# Changes to a minibinder against a Clostridia PilT domain protein

The target was a PilT protein domain protein from Clostridia.

Target sequence: MRAVIDTSVLVSAFLSKRSHPAKVLDAWILGRFTPVVSPELVREYAAVLVRDKFAVLGSVADRINLLEEILALPWVVMVHPKEKISVVQKDPEDDKVLECAVEGRAGWVVTGDKHLLELRSVRGVAIVTAEEFLRALGKG

Starting binder sequence: DERRREFERKAREYIEKRKELQKLYKKLYNYDDYDDNEDLFEEIRELLKELRELISWFKEAYRERQ

This is the structural model for those sequences.
């Protein structure tokens, strides 16, 4: 299973604030699915993690090292999207996850973003919550 | 087979430590119940270090299998 994890889900998982995002990160770390990322998505992950509210994770360098460790897991796939996808004009973050998913042939985008979730799917990519994604992983 | 059992033991250790981290974050949310936050932050930092070590183990275990 190939999936793109939206920035808000990933950062929520790092803080272990919510059960389902934390379990999605567990699945990433344990190799239960193939995370698909792009340079633009990784830059967004890093830009959010350096904000002051993530200081419990350590210094800025510590937070970036943590991100690098999960990205260096050998089952992670990096793609370089060339096609622009514009579904919600006012939210370029949403465009990045869809572009990454289409280029990486991911079946899934995992997000908490209401605007994305309302689309249900784009070009055969299912747009799901962390809970819905975990149910799909549990079915095997 | 022995390697699969070791991976499963490490995976359970990771899950237990991640759940412990969630409990520490819950204590941090209830901050005024404790006299000294420094000890709680140190516990969180140490647990994050242990989790990062487990992540490194999973990476190396995968490479050895290849």
């Amino acid at each position: 299973m190939r999936a793109v994890i939206d920035t808000s889900v990933l950062v929520s998982a790092f803080l272990s604030k919510r059960s389902h995002p934390a379990k999605v990160l567990d699945a990433w770390i344990l190799g239960r699915f193939t995370p698909v990322v792009s340079p633009e998505l990784v830059r967004e992950y890093a830009a959010v993690l350096v904000r002051d509210k993530f200081a419990v994770l350590g210094s800025v360098a510590d937070r970036i090292n943590l991100l690098e460790e999960i990205l260096a897991l050998p089952w992670v796939v990096m793609v370089h999207p060339k096609e622009k996808i514009s579904v919600v004009q006012k939210d370029p973050e949403d465009d990045k996850v869809l572009e990454c998913a289409v280029e990486g042939r991911a079946g899934w985008v995992v997000t908490g973003d209401k605007h994305l979730l309302e689309l249900r799917s784009v070009r055969g990519v299912a747009i799901v919550t962390a809970e819905e994604f975990l149910r799909a992983l549990g079915k095997g | 087979d022995e390697r699969r059992r070791e991976f499963e033991r490490k995976a359970r250790e990771y899950i237990e430590k991640r759940k412990e981290l969630q409990k520490l974050y819950k204590k941090l949310y209830n901050y005024d119940d404790y006299d000294d936050n420094e000890d709680l932050f140190e516990e969180i930092r140490e647990l994050l270090k242990e989790l990062r070590e487990l992540i490194s183990w999973f990476k190396e275990a995968y490479r050895e299998r290849q």

All structures and binding outcomes here were predicted by computation, and none was measured.

Round 1. K19E and R63L replaced two binder residues that had no steady target contact. Predicted recognition of the target was better, and the variant became the parent, the design on which further changes were made. Leu63 packed against target Pro74, Glu19 stayed out of contact, and binder Lys59 lost target Ala72. A nonpolar side chain plausibly suited the proline ring, although the changes were not separated.

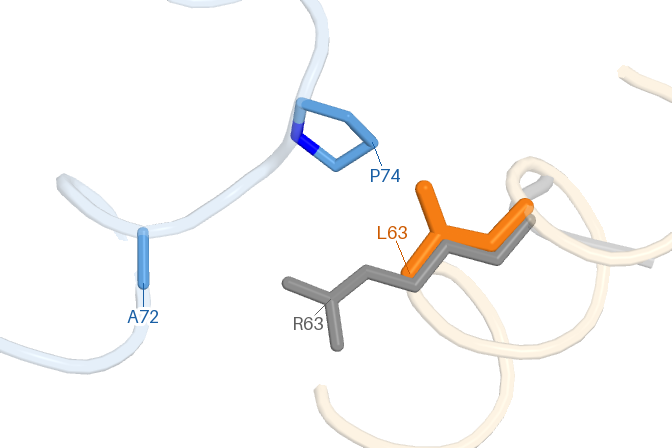
R63L near target Ala72 and Pro74, with the old side chain gray, the new one orange and target residues blue. Here and below, any dashes link polar atoms that lie close in one sampled model; some don't hold up in repeat predictions, and the text doesn't count them.

Round 2. R45L and K59F changed binder Arg45, which had no steady contact, and Lys59, which lay against target Pro74. The modelled hold on the target was far looser, and the parent was kept. No reliable pose emerged, so neither change could be singled out.

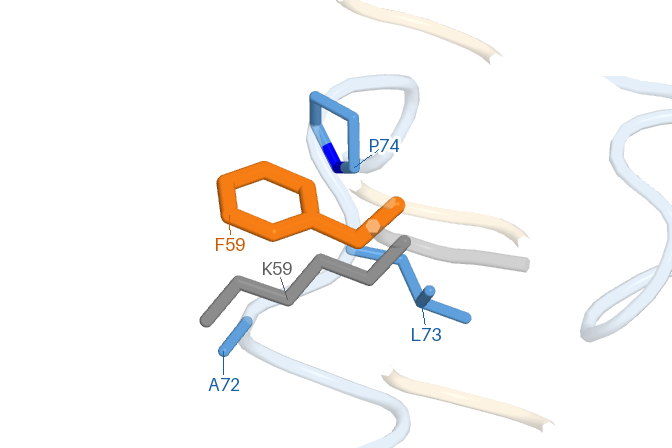
K59F beside target Ala72, Leu73 and Pro74.

Round 3. L21N, Q22H and L63K came together. Binder Leu21 had no steady partner, Gln22 hydrogen-bonded to the backbone of target Ser16, and Leu63 touched target Pro74. The variant was predicted to underperform the parent badly and was dropped. It could not be placed with confidence; disturbing either contact may have contributed.

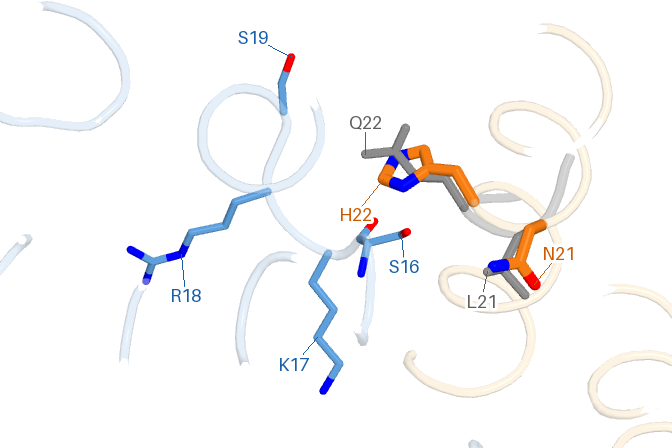
Q22H and L21N, laid onto the parent's pose, near target Ser16, Lys17, Arg18 and Ser19.

Round 4. Y14R and F58M replaced two binder aromatics. Tyr14 hydrogen-bonded to target Asp26 and touched Ile29, while Phe58 rested on target Ile29 and Leu30. Computed binding was far inferior, and the parent stood. The pose was uncertain, but flexible chains may have covered this nonpolar patch less well than rings.

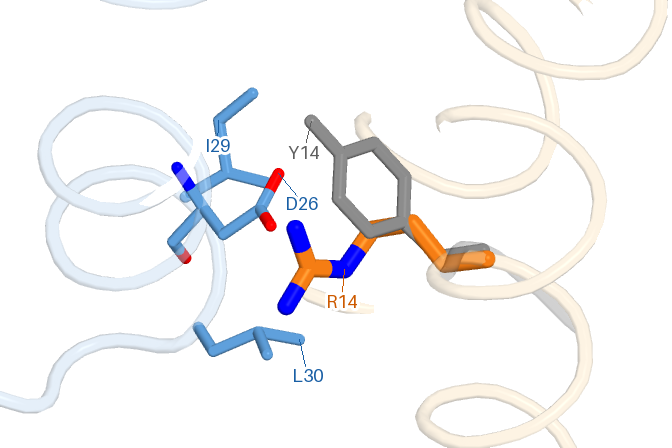
Y14R, laid onto the parent's pose, near target Asp26, Ile29 and Leu30.

Round 5. L28V shortened a binder side chain that met target Val56. Predicted affinity increased, and the variant became the parent. Val28 still met Val56, while binder Tyr14 lost its hydrogen bond to target Asp26. The contacts did not explain the gain.

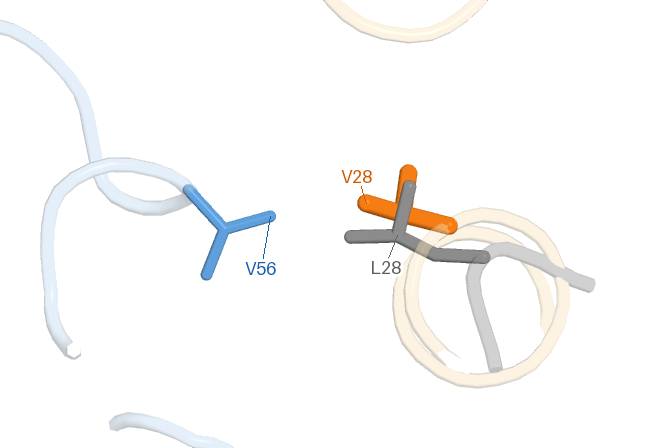
L28V beside target Val56.

Round 6. V28H put a polar ring at the same binder position, facing target Val56. Predicted recognition was much poorer, and the change was discarded. His28 kept that contact, the Tyr14 hydrogen bond returned, and binder Ile44 and Ile55 gained target Val56 and Glu69, respectively. These contacts left the decline unexplained.

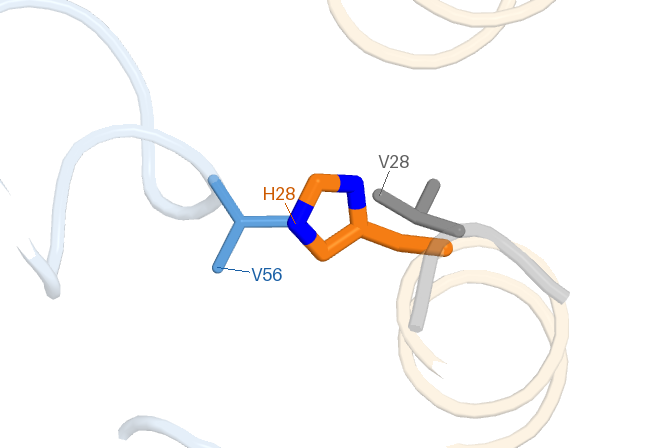
V28H beside target Val56.

Round 7. V28H was combined with L51I and S56R. Binder Val28 touched target Val56, whereas Leu51 and Ser56 had no steady partners. The modelled hold was tighter, and all three changes passed into the new parent. Arg56 formed a salt bridge with target Glu69, His28 only grazed Val56, and Ile51 made no steady contact. Binder Tyr14 regained its hydrogen bond and reached target Leu30, and binder Ile44 met Val56. Given round 6, the gain apparently depended on one or both added changes, with the charge pair the likelier explanation.

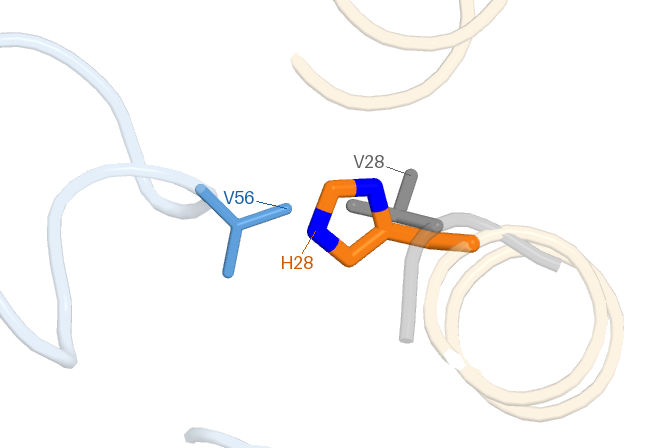
V28H beside target Val56 in the triple variant.

Round 8. L21Q and Y62L changed binder Leu21, which brushed target Ser16, and Tyr62, which lay against target Pro74 and Trp75. The variant was predicted to fall far short of the parent and was set aside. No dependable pose was found. Leucine may have been a poor substitute for a flat ring against those two cyclic side chains, though L21Q could also have mattered.

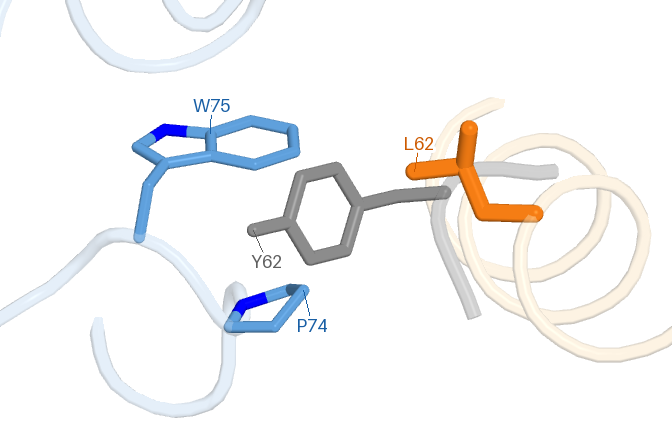
Y62L, laid onto the parent's pose, near target Pro74 and Trp75.

Round 9. F7L, Y29R and F58W replaced three binder aromatics. Phe7 grazed target Leu30, Tyr29 leaned on target Lys17, and Phe58 covered target Ile29 and Leu30. Computed binding was far inferior, and the parent remained. Leu7 had no steady contact, Arg29 scarcely reached Lys17, and Trp58 retained only Leu30. Thinner packing and like charges near Lys17 were both possible causes.

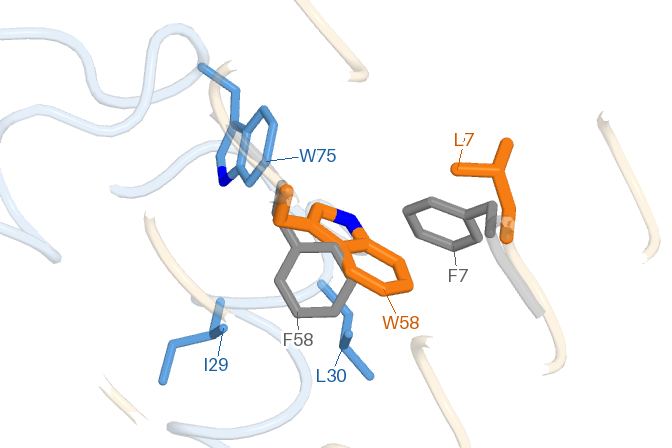
F58W and F7L near target Ile29, Leu30 and Trp75.

Round 10. R18I replaced binder Arg18, which touched target Ala22 and formed a salt bridge with target Asp26. Expected affinity decreased sharply, and the change was rejected. The variant had no trustworthy pose. Isoleucine lacks both the reach and the charge to pair with aspartate, which probably accounted for the loss.

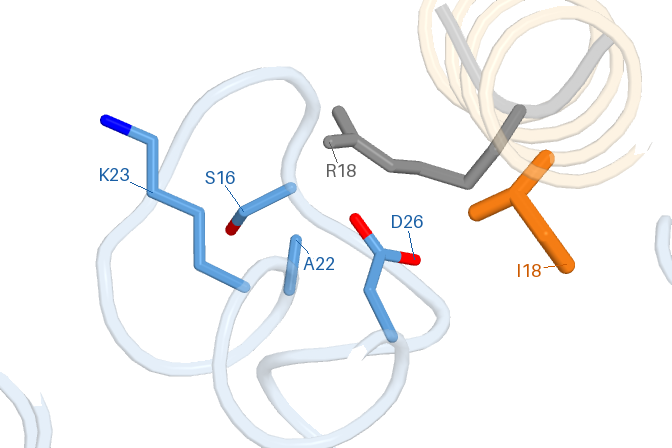
R18I near target Ser16, Ala22, Lys23 and Asp26.

Round 11. Y14A and R52Y altered both binder helices. Tyr14 hydrogen-bonded to target Asp26 and covered Ile29 and Leu30, while Arg52 lay along target Leu66 and Glu69. Predicted recognition was much poorer, and the parent was retained. The binding geometry was unresolved. Alanine could supply neither the ring nor the hydroxyl, but its effect was not separated from that of R52Y.

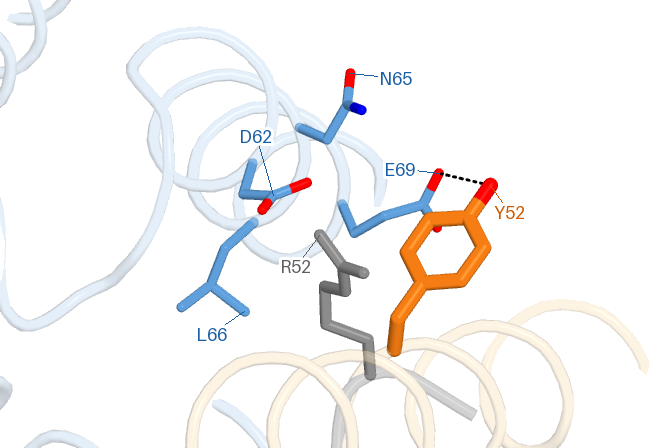
R52Y near target Asp62, Asn65, Leu66 and Glu69.

Round 12. K59S shortened the binder lysine resting on target Pro74. The modelled hold stayed about as it was, and the parent was kept. Ser59 lightly touched target Ala72, Leu73 and Pro74, suggesting that the length and charge of lysine were dispensable.

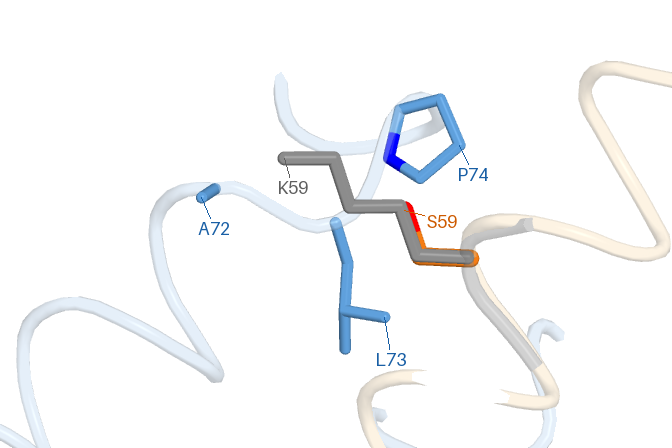
K59S beside target Ala72, Leu73 and Pro74.

Round 13. Y14Q and L63Q substituted glutamine for binder Tyr14, which engaged target Asp26, Ile29 and Leu30, and for Leu63, which met target Pro74. The variant was predicted to underperform the parent greatly and was dropped. Its placement was unreliable, but polar amides at two largely nonpolar contacts offered a plausible reason.

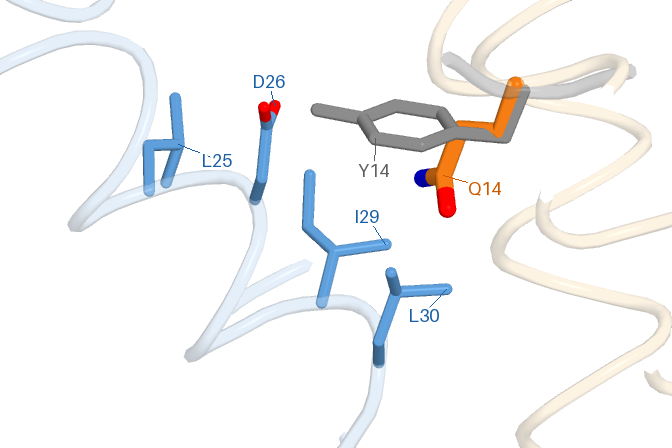
Y14Q, laid onto the parent's pose, near target Leu25, Asp26, Ile29 and Leu30.

Round 14. K59Y replaced binder Lys59, the neighbour of target Pro74, with an aromatic residue. Computed binding was far inferior, and the parent stood. Tyr59 packed against target Leu73 and Pro74, and binder Ile15 gained target Leu30, but binder Leu63 lost Pro74. The ring may have crowded Leu63 out, consistent with the tolerance of serine and the decline of the variant containing K59F.

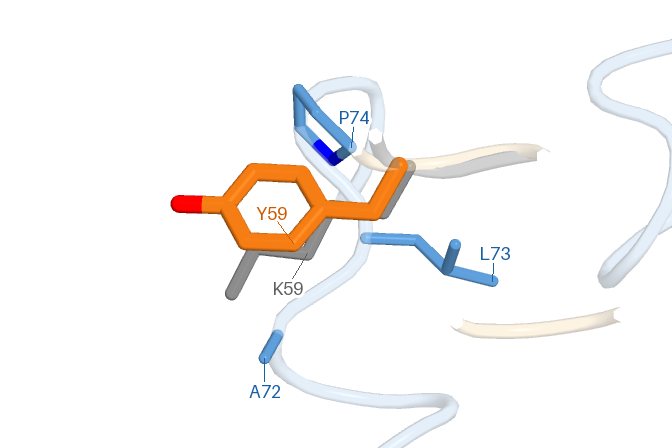
K59Y beside target Ala72, Leu73 and Pro74.

Round 15. R52Y and L63V changed binder Arg52, which touched target Leu66 and Glu69, and Leu63, which touched target Pro74. Expected affinity fell steeply, and neither change was kept. Tyr52 retained only Glu69, and Val63 made no steady contact. Valine was probably too short, and tyrosine also removed a positive charge near the glutamate.

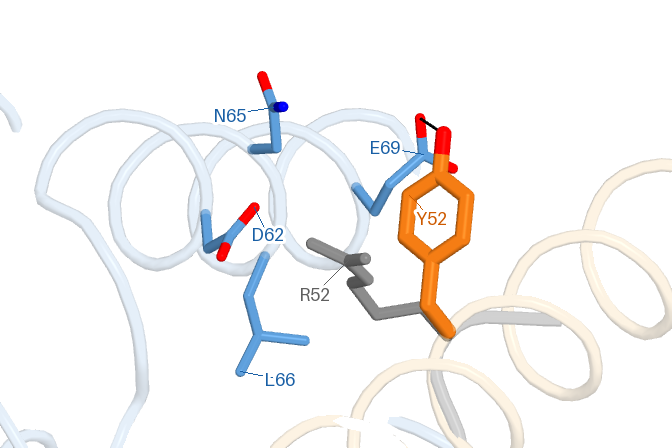
R52Y near target Asp62, Asn65, Leu66 and Glu69.

Round 16. Y25L and R45Q replaced binder Tyr25, which contacted target Leu15, Ser16, Val56 and Leu57, and Arg45, which skimmed target Gly58. Predicted recognition was better, and the variant became the parent. Leu25 kept Leu15 and Val56, and Gln45 hydrogen-bonded to the Val56 backbone. Binder Tyr29 gained a hydrogen bond to the backbone of target Leu15, binder Ile15 reached target Leu30, and binder Ile44 lost Val56. The backbone bonds may have outweighed the reduced packing, though neither change was tested alone.

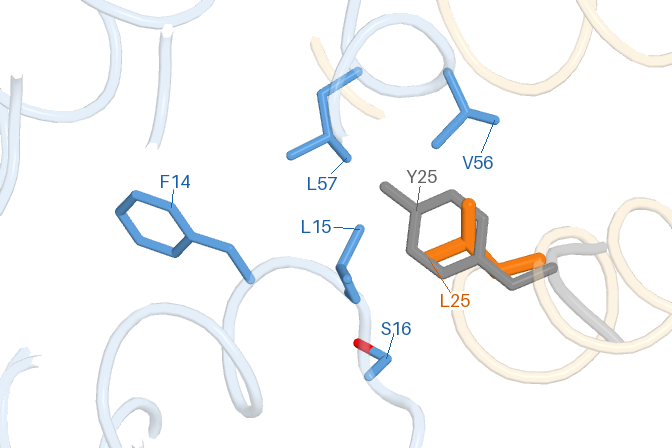
Y25L near target Phe14, Leu15, Ser16, Val56 and Leu57.

Round 17. R18I and K23E changed binder Arg18, which touched target Ala22 and paired with Asp26, and Lys23, which had no steady partner. The modelled hold was looser, and the parent was retained. Ile18 only brushed Asp26, and Glu23 stayed out of contact. Binder Ala11 and Leu25 lost target Leu30 and Leu15, respectively, and binder Gln22 lost its backbone hydrogen bond. As in round 10, the missing salt bridge was the likely cause.

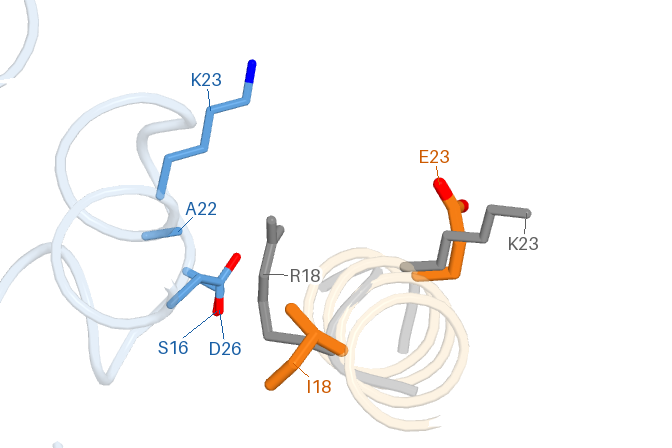
R18I and K23E near target Ser16, Ala22, Lys23 and Asp26.

Round 18. F41M and L48F replaced binder Phe41, against target Val56, and Leu48, against target Leu57. The variant was predicted roughly to match the parent and was not adopted. Met41 kept Val56, while Phe48 spanned target Leu57, Asp62, Arg63 and Leu66. Binder Leu25 traded target Leu15 for Leu57, and the hydrogen bond from binder Tyr29 moved to the backbone of target Lys53. Gains and losses may have cancelled.

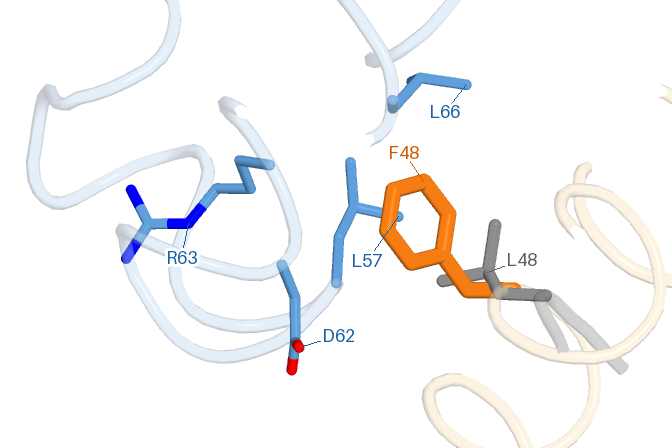
L48F near target Leu57, Asp62, Arg63 and Leu66.

The best design was the round 16 variant, which carried K19E, Y25L, L28H, R45Q, L51I, S56R and R63L. Its interface was modelled with confidence, and its predicted binding was far better than that of the starting binder.

Final binder sequence: DERRREFERKAREYIEKREELQKLLKKHYNYDDYDDNEDLFEEIQELLKEIRELIRWFKEAYLERQ

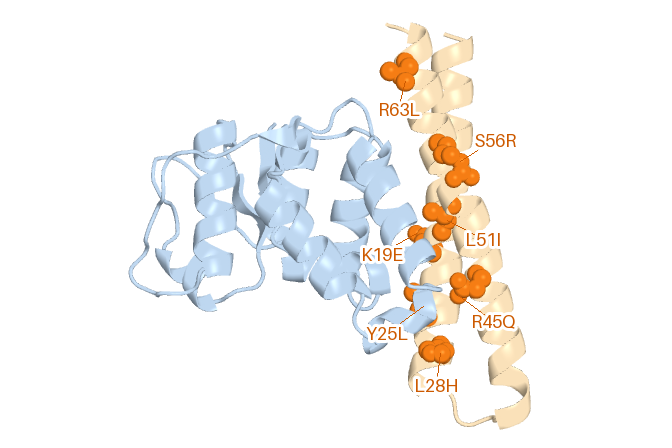
The final complex, with the target pale blue, the binder pale orange and side chains that differ from the start as orange spheres.

The predictions favored a binder that covered the target's nonpolar patches and paired arginines with its acidic residues. Binder Tyr14 and Phe58 covered target Ile29 and Leu30, supported by Ile15 and Ile55, while binder Tyr62 and Leu63 covered target Pro74. Binder Arg18 paired with target Asp26, and Arg52 and Arg56 with target Glu69. Around target Leu15, Ser16, Val56 and Leu57, the favored arrangement combined nonpolar side chains at binder positions 25, 41 and 48 with backbone hydrogen bonds from Gln22, Tyr29 and Gln45.

The clearest changes to avoid were isoleucine in place of binder Arg18 and a bulky ring at position 59, where lysine or serine sufficed. His28 was favored only alongside L51I and S56R. Variants that replaced binder Tyr14, Arg52, Phe58, Tyr62 or Leu63 were also predicted to bind far worse, although each carried more than one change. Added contacts alone did not reliably improve predicted binding.